# Fitting a helical minibinder to an ArnR1-like winged helix-turn-helix protein

The site on this target, an ArnR1-like winged helix-turn-helix domain-containing protein from a Nitrososphaerota archaeon, mixes aliphatic and aromatic side chains with arginines, lysine and glutamates. A binder has to cover the greasy surface without burying the neighbouring charges unpaired.

Target sequence: MIRRSKLEVFMDIMKVVAEEREMRRTRIMYKANLAWKVLNEALDSMEKRGMLQSEETPSGVFVKLTPTGKEILDRFCEVESVFVERTDAAIQLMYPTTKMNALR

Starting 80-residue binder: MKKKLEKKLKKVAKIILELAVFIKQLKELIEAAEDGSDGDDEDNDEYIEFLYDIQDFAEDQLMDNMIIYVKLERKLKKQQ

Backbone model:
Amino acid sequence: MIRRSKLEVFMDIMKVVAEEREMRRTRIMYKANLAWKVLNEALDSMEKRGMLQSEETPSGVFVKLTPTGKEILDRFCEVESVFVERTDAAIQLMYPTTKMNALR
Amino acid sequence: MKKKLEKKLKKVAKIILELAVFIKQLKELIEAAEDGSDGDDEDNDEYIEFLYDIQDFAEDQLMDNMIIYVKLERKLKKQQ
Repeated sequence: MIRRSKLEVFMDIMKVVAEEREMRRTRIMYKANLAWKVLNEALDSMEKRGMLQSEETPSGVFVKLTPTGKEILDRFCEVESVFVERTDAAIQLMYPTTKMNALR
Repeated sequence: MKKKLEKKLKKVAKIILELAVFIKQLKELIEAAEDGSDGDDEDNDEYIEFLYDIQDFAEDQLMDNMIIYVKLERKLKKQQ
């Protein structure tokens, strides 16, 4: 794997944050193995989209998934399974207009 | 109303699936282009960079449509 795409970075961050209800940015950085600049750009983008939120406290800034973020993570895992394992099946579903089966 | 939301949900799901397939194909194309490179082909490097730009755009579209999908599901659930 050459490098993680933006989507892969977002999914990795969501998986890491989901482990612990809320998490400091520096802990996310280490667990997701990201450069600080890349992490902060990703977190800002995801927060703008409403996927996660930051809470400023006297002890620091904590990040948590929103309900939307949790739902997206669940849907992405369903799509990721189709994407990786069933590309031919996914093409077939698109062209007879059958909706994505993993969402049933 | 409920039928209208269900129709839109199906349309967005189709877009998500099409984007996922496209992104998969892009990843394969990028890997092939990088595996075939000897490192001194400036035109190939520019091609690879272009593919990464397309991937970035396609992944943004996938994410935005995922957000739309989730919000539509939530709205449909409230009309029960």

All structures and effects on binding described here were computed, and none was measured. Each design was made from, and compared with, the best one so far, called the baseline.

At the start, binder helix 1 lay against target Phe83. Helix 2 supplied hydrophobic contacts through Met63, Met66, Ile67 and Val70, flanked by salt bridges to target Lys6, Arg49, Glu71 and Arg75.

## M66F/V70Y

With M66F/V70Y, the modelled interface deteriorated sharply. Binder Met66 had rested against target Arg75 and Phe76, and Val70 against target Glu71 and Ile72. The variant could not be placed reliably. Two rigid rings may have crowded this face of helix 2, but neither could be blamed individually.

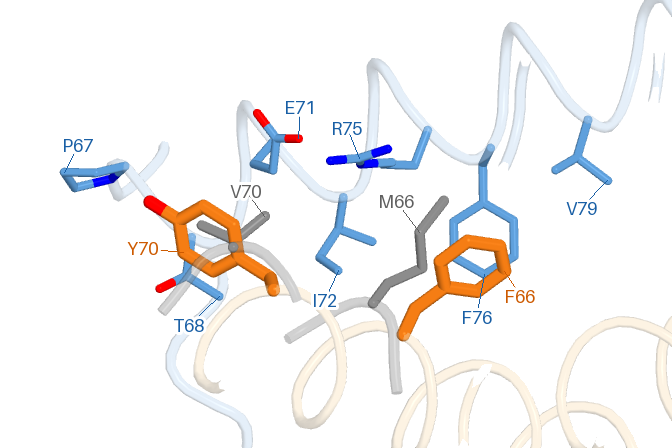
M66F/V70Y near target Glu71, Ile72, Arg75 and Phe76, with old side chains in gray, new ones in orange and target residues in blue. The close-ups each come from a single predicted structure, whose polar contacts are dashed; the discussion ignores those that don't recur across predictions.

## M63L/M66L

M63L/M66L was predicted to bind better and became the baseline. Binder Leu63 kept the methionine's contacts with target Phe10, Arg49 and Met51 but lost Met11, while Leu66 added target Ile72 to Arg75 and Phe76. Leucine is branched and less flexible than methionine, so the pair may have fitted more snugly, even though binder Asp60 lost its salt bridge to target Lys6.

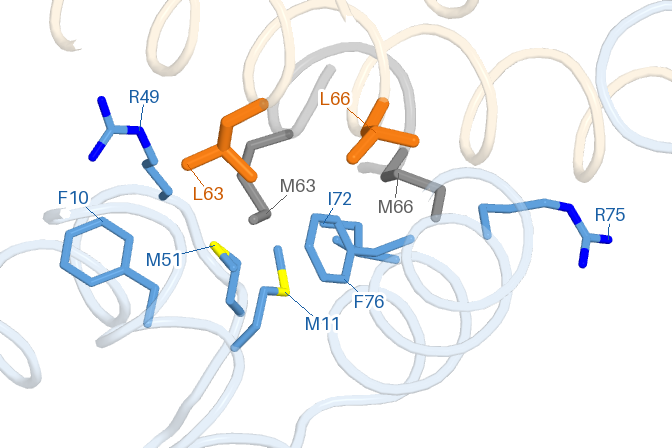
M63L/M66L with target Phe10, Met11, Arg49, Met51, Ile72, Arg75 and Phe76.

## E6L/L66Y

E6L/L66Y ranked worse and was dropped. Binder position 6 stayed off the interface, and Tyr66 touched the same target residues as the leucine. A few contacts appeared elsewhere, so the contacts did not explain the decline. A poorly fitting ring at 66 was one possibility.

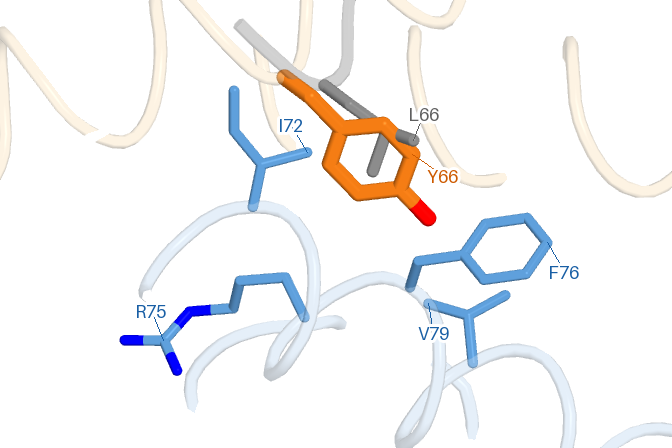
L66Y beside target Ile72, Arg75, Phe76 and Val79.

## E31I

E31I left the modelled interface about as good as before, and the baseline stood. The binder moved somewhat, but neither side chain engaged the target consistently, so the added hydrophobic surface had no partner.

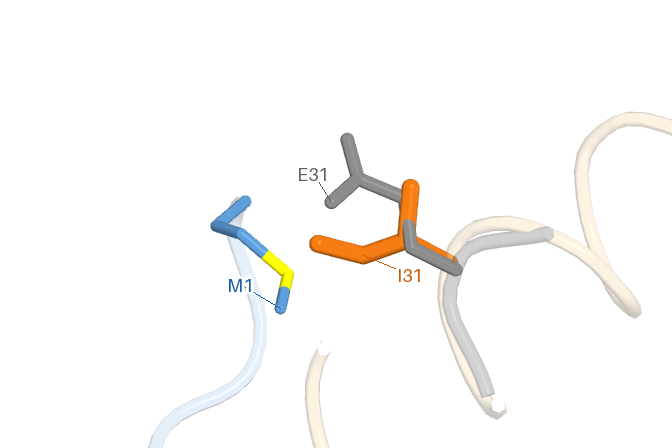
E31I near target Met1.

## L17I

The ranking hardly moved with L17I, which was not kept. Binder Leu17 only grazed target Met94 in the baseline, and its isomer found no lasting contact, so little was at stake.

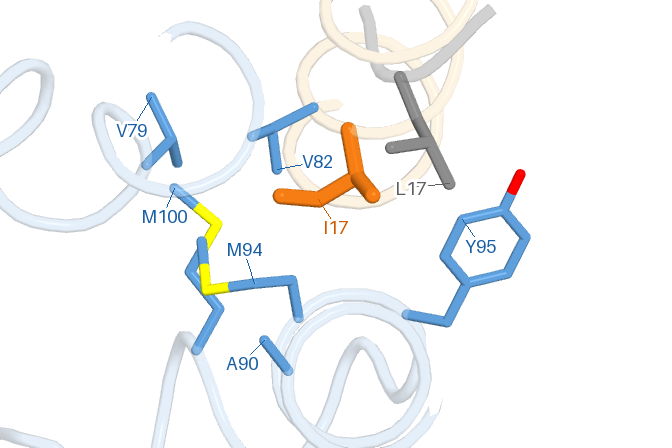
L17I near target Val79, Val82, Ala90 and Met94.

## Q55W/D60N

Q55W/D60N was expected to reduce affinity and was discarded. Binder Trp55 spread over target Ile2 and Ser5, where glutamine had only brushed Ser5, and neutral Asn60 gave up the salt bridge to target Arg49. The binder settled differently, with more contact at target Ile2, but its Glu59 lost a hydrogen bond to the backbone of target Leu7. The new hydrophobic contacts may not have made up for the lost polar ones.

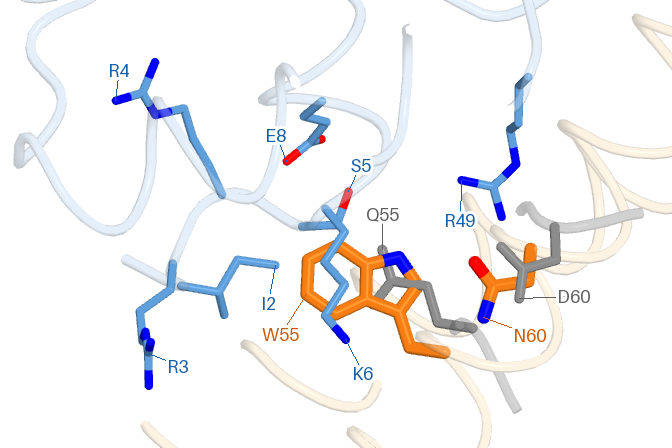
Q55W/D60N with target Ile2, Ser5, Lys6 and Arg49.

## L9F/Y52K

L9F/Y52K ranked level with the baseline and was set aside. Binder position 9 remained out of contact, while Lys52 put a positive charge near target Arg3, against which the tyrosine had rested. Any repulsion may have been offset by the return of binder Asp60's bridge to target Lys6.

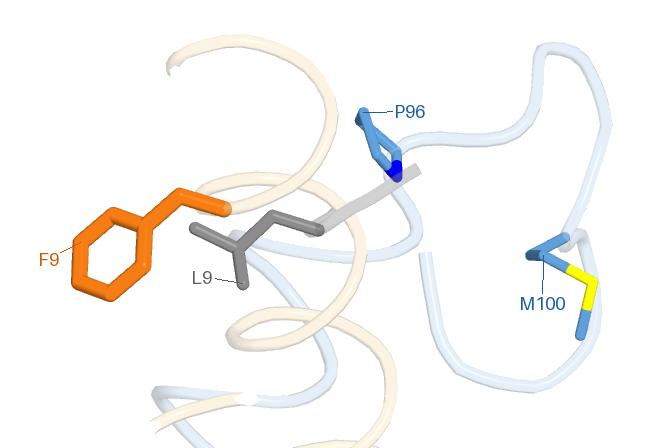
L9F near target Pro96 and Met100.

## K14G/E34K

No real change in affinity was predicted for K14G/E34K, so the baseline stayed. Binder Gly14 just reached target Met94, and position 34 had no stable partner with either charge. Both appeared peripheral.

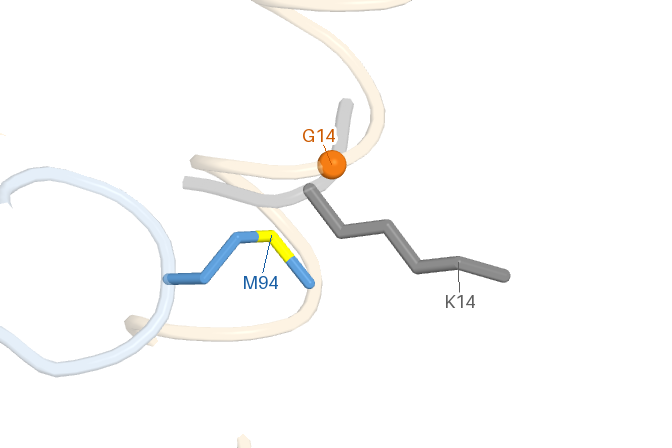
K14G near target Met94.

## I30E/L62R

I30E/L62R was predicted to bind far worse and was rejected. Binder Glu30 merely skimmed target Met1, whereas Arg62 leaned on target Leu7 more than the leucine had and paired with target Glu80. However, the binder shifted, breaking the bond from its Glu59 to the target Leu7 backbone and the bridge from its Asp60 to target Arg49. The new ion pair may have come at the expense of the existing network.

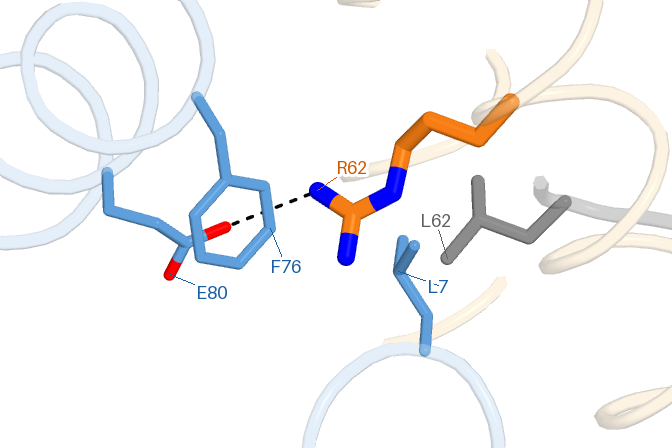
L62R with target Leu7, Phe76 and Glu80.

## E59L

E59L alone made the modelled interface deteriorate severely, and the glutamate was retained. Binder Glu59 had hydrogen-bonded to target Ser5 and the backbone of target Leu7. Leucine could touch target Lys6 and Leu7 but could form neither bond. The binder moved, gaining some contacts but losing those to target Glu8, Met51 and Arg75. A carboxylate suits the exposed backbone amides at the start of a target helix, and this one probably held the binder in register.

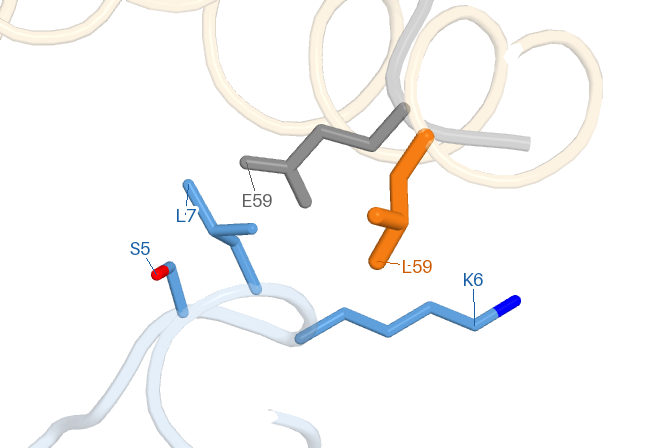
E59L against target Ser5, Lys6 and Leu7.

## I16S/L17I

I16S/L17I ranked worse and was not adopted. Binder Ser16 lost the isoleucine's light contact with target Val79, while Ile17 reached target Ala90 and Met94. In the altered pose, binder Leu66 came away from target Ile72 and Arg75. Because L17I alone had been neutral, the small, polar serine was the likelier cause.

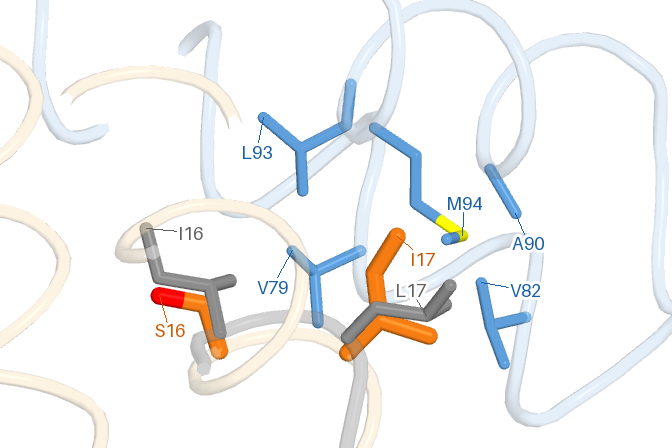
I16S/L17I near target Val79, Val82, Ala90 and Met94.

## A20Y

A20Y was expected to enhance affinity and became the baseline. Binder Ala20 had reached only target Phe83, but the tyrosine extended across target Phe76, Val79, Glu80 and Phe83. The ring apparently filled space that a methyl group had left empty. As the binder adjusted, its Asp60 regained target Lys6 and its Tyr52 left target Arg3.

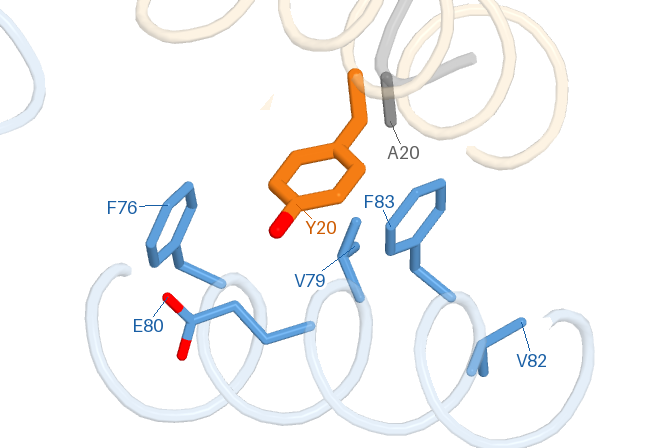
A20Y among target Phe76, Val79, Glu80 and Phe83.

## K24M

K24M was predicted to bind about equally well and was not carried forward. Both side chains lay against target Phe83, suggesting that lysine's aliphatic stem already supplied what methionine offered.

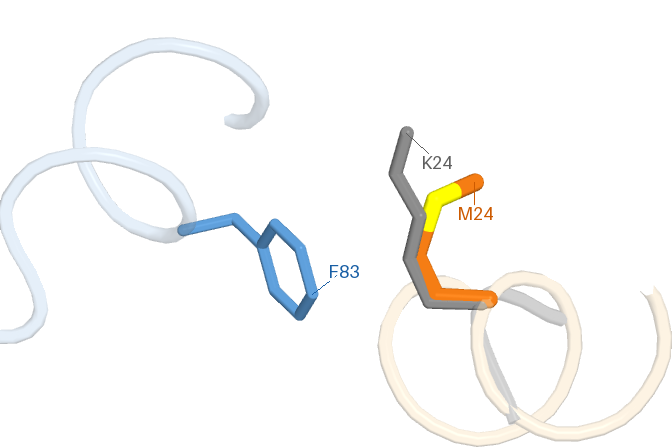
K24M beside target Phe83, with the old binder laid onto the new pose.

## L17E

The modelled interface deteriorated with L17E, which was dropped. In this baseline, binder Leu17 rested on target Val79, and glutamate lost that contact. A carboxylate is costly to desolvate, which plausibly made it a poor neighbour for this nonpolar patch.

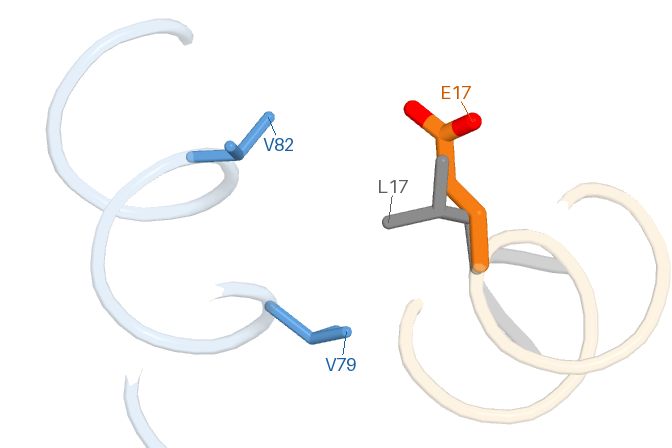
L17E near target Val79 and Val82.

## D60G

D60G made no appreciable difference to the ranking, and the baseline held. Glycine removed binder Asp60's salt bridges to target Lys6 and Arg49, so they seemed to contribute little, perhaps because water competed for those charges. In hindsight, losing this carboxylate was unlikely to be the whole explanation for Q55W/D60N or I30E/L62R.

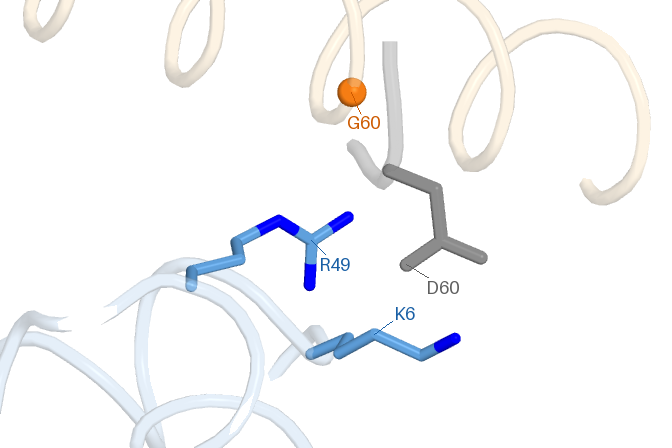
D60G near target Lys6 and Arg49.

## K27E/E34V

Predicted affinity was essentially unchanged by K27E/E34V, which was not kept. Binder Glu27 turned a salt bridge with target Glu8 into a like-charge encounter, while Val34 gained a contact with target Ile2. Either the effects cancelled or both were small.

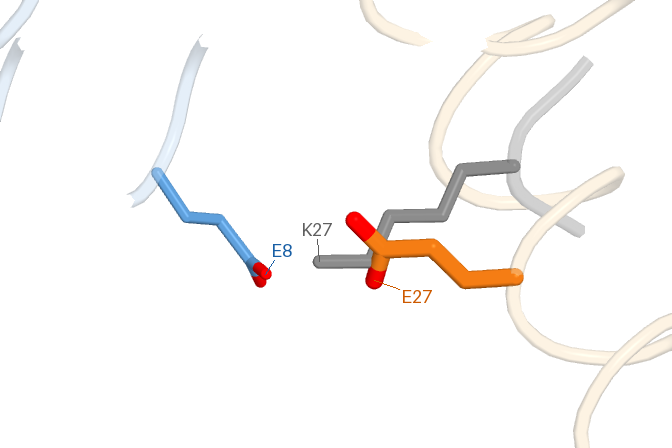
K27E beside target Glu8.

## L17W/I67Q

The modelled interface improved with L17W/I67Q, which became the baseline. Binder Trp17 covered target Val79, Val82, Phe83 and Arg86, where leucine had met only Val79. Gln67 kept the isoleucine's contact with target Ile72 and hydrogen-bonded to both the side chain and backbone of target Arg49. Nearby, binder Leu63 traded target Met51 for Leu7. The broad indole and the amide both looked well matched to their surroundings, but their contributions could not be separated.

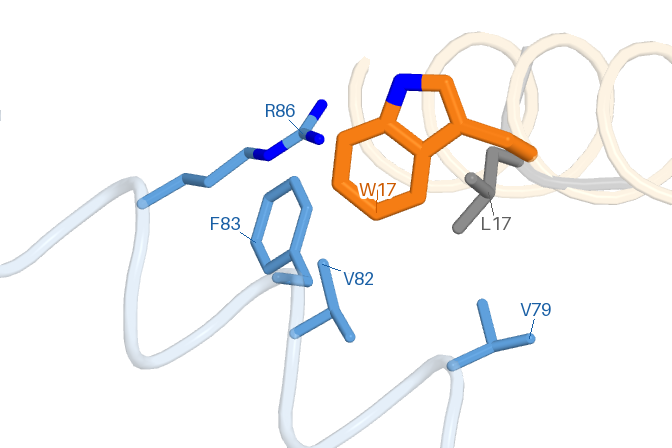
L17W against target Val79, Val82, Phe83 and Arg86.

## L66N/R74Y

L66N/R74Y ranked far worse and was rejected. Binder Leu66 had contacted target Ile72, Arg75 and Phe76, while Arg74 had hydrogen-bonded to target Thr68 and paired with Glu71. No dependable pose emerged for the variant. A polar amide in that largely hydrophobic pocket was a plausible liability, though the tyrosine could also have interfered.

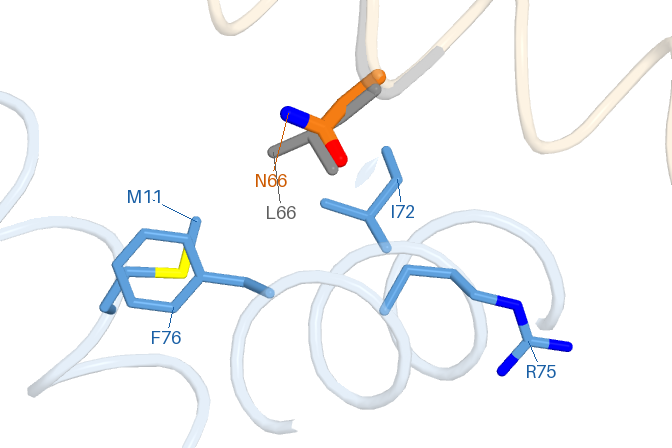
L66N near target Met11, Ile72, Arg75 and Phe76, with the variant laid onto the earlier design's pose.

## L29Q/R74A

L29Q/R74A was predicted to bind much like the baseline, which remained in place. Binder position 29 had no regular target contact before or after, and Ala74 gave up the arginine's links to target Thr68 and Glu71. These therefore seemed dispensable, pointing to Asn66 or the bulk of Tyr74 as the problem in L66N/R74Y.

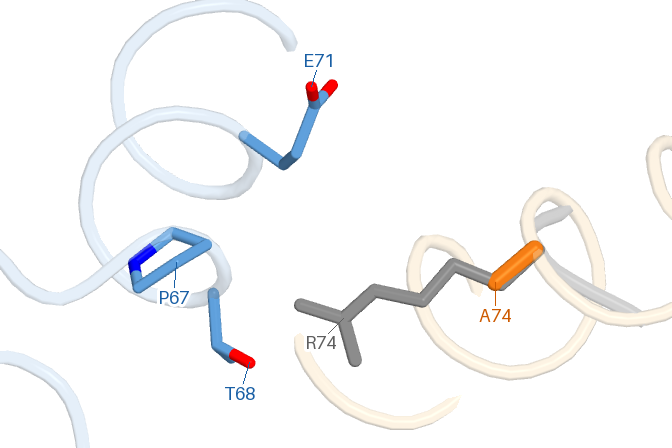
R74A near target Pro67, Thr68 and Glu71.

## The resulting design

The best design carried L17W/A20Y/M63L/M66L/I67Q. It ranked far better than the start, and its interface was modelled with confidence.

Final sequence: MKKKLEKKLKKVAKIIWELYVFIKQLKELIEAAEDGSDGDDEDNDEYIEFLYDIQDFAEDQLLDNLQIYVKLERKLKKQQ

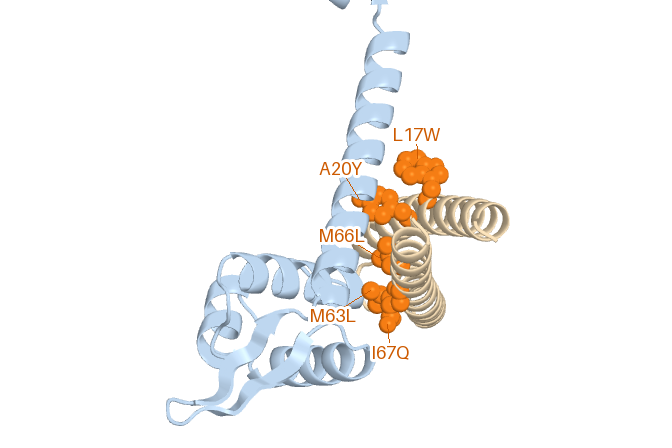
The final complex, with the target in pale blue, the binder in pale orange and side chains that differ from the start as orange spheres.

## What the predictions favored

On binder helix 1, the predictions favored large aromatics over the target surface around Val79 and Phe83: tyrosine at 20 and, with less direct evidence, tryptophan at 17. On helix 2 they favored leucines at 63 and 66, facing target Phe10, Ile72 and Phe76, and a glutamine at 67 to bond with target Arg49, though these were tested only in pairs. The clearest polar requirement was binder Glu59, bonded to target Ser5 and the adjoining backbone. The salt bridges of binder Asp60 and Arg74 appeared optional.

The changes to avoid were a hydrophobic residue at binder position 59 and an acid at 17. Aromatics or asparagine at 66, serine at 16, tryptophan at 55 and arginine at 62 were also suspect, each having appeared only in double replacements that were predicted to bind worse.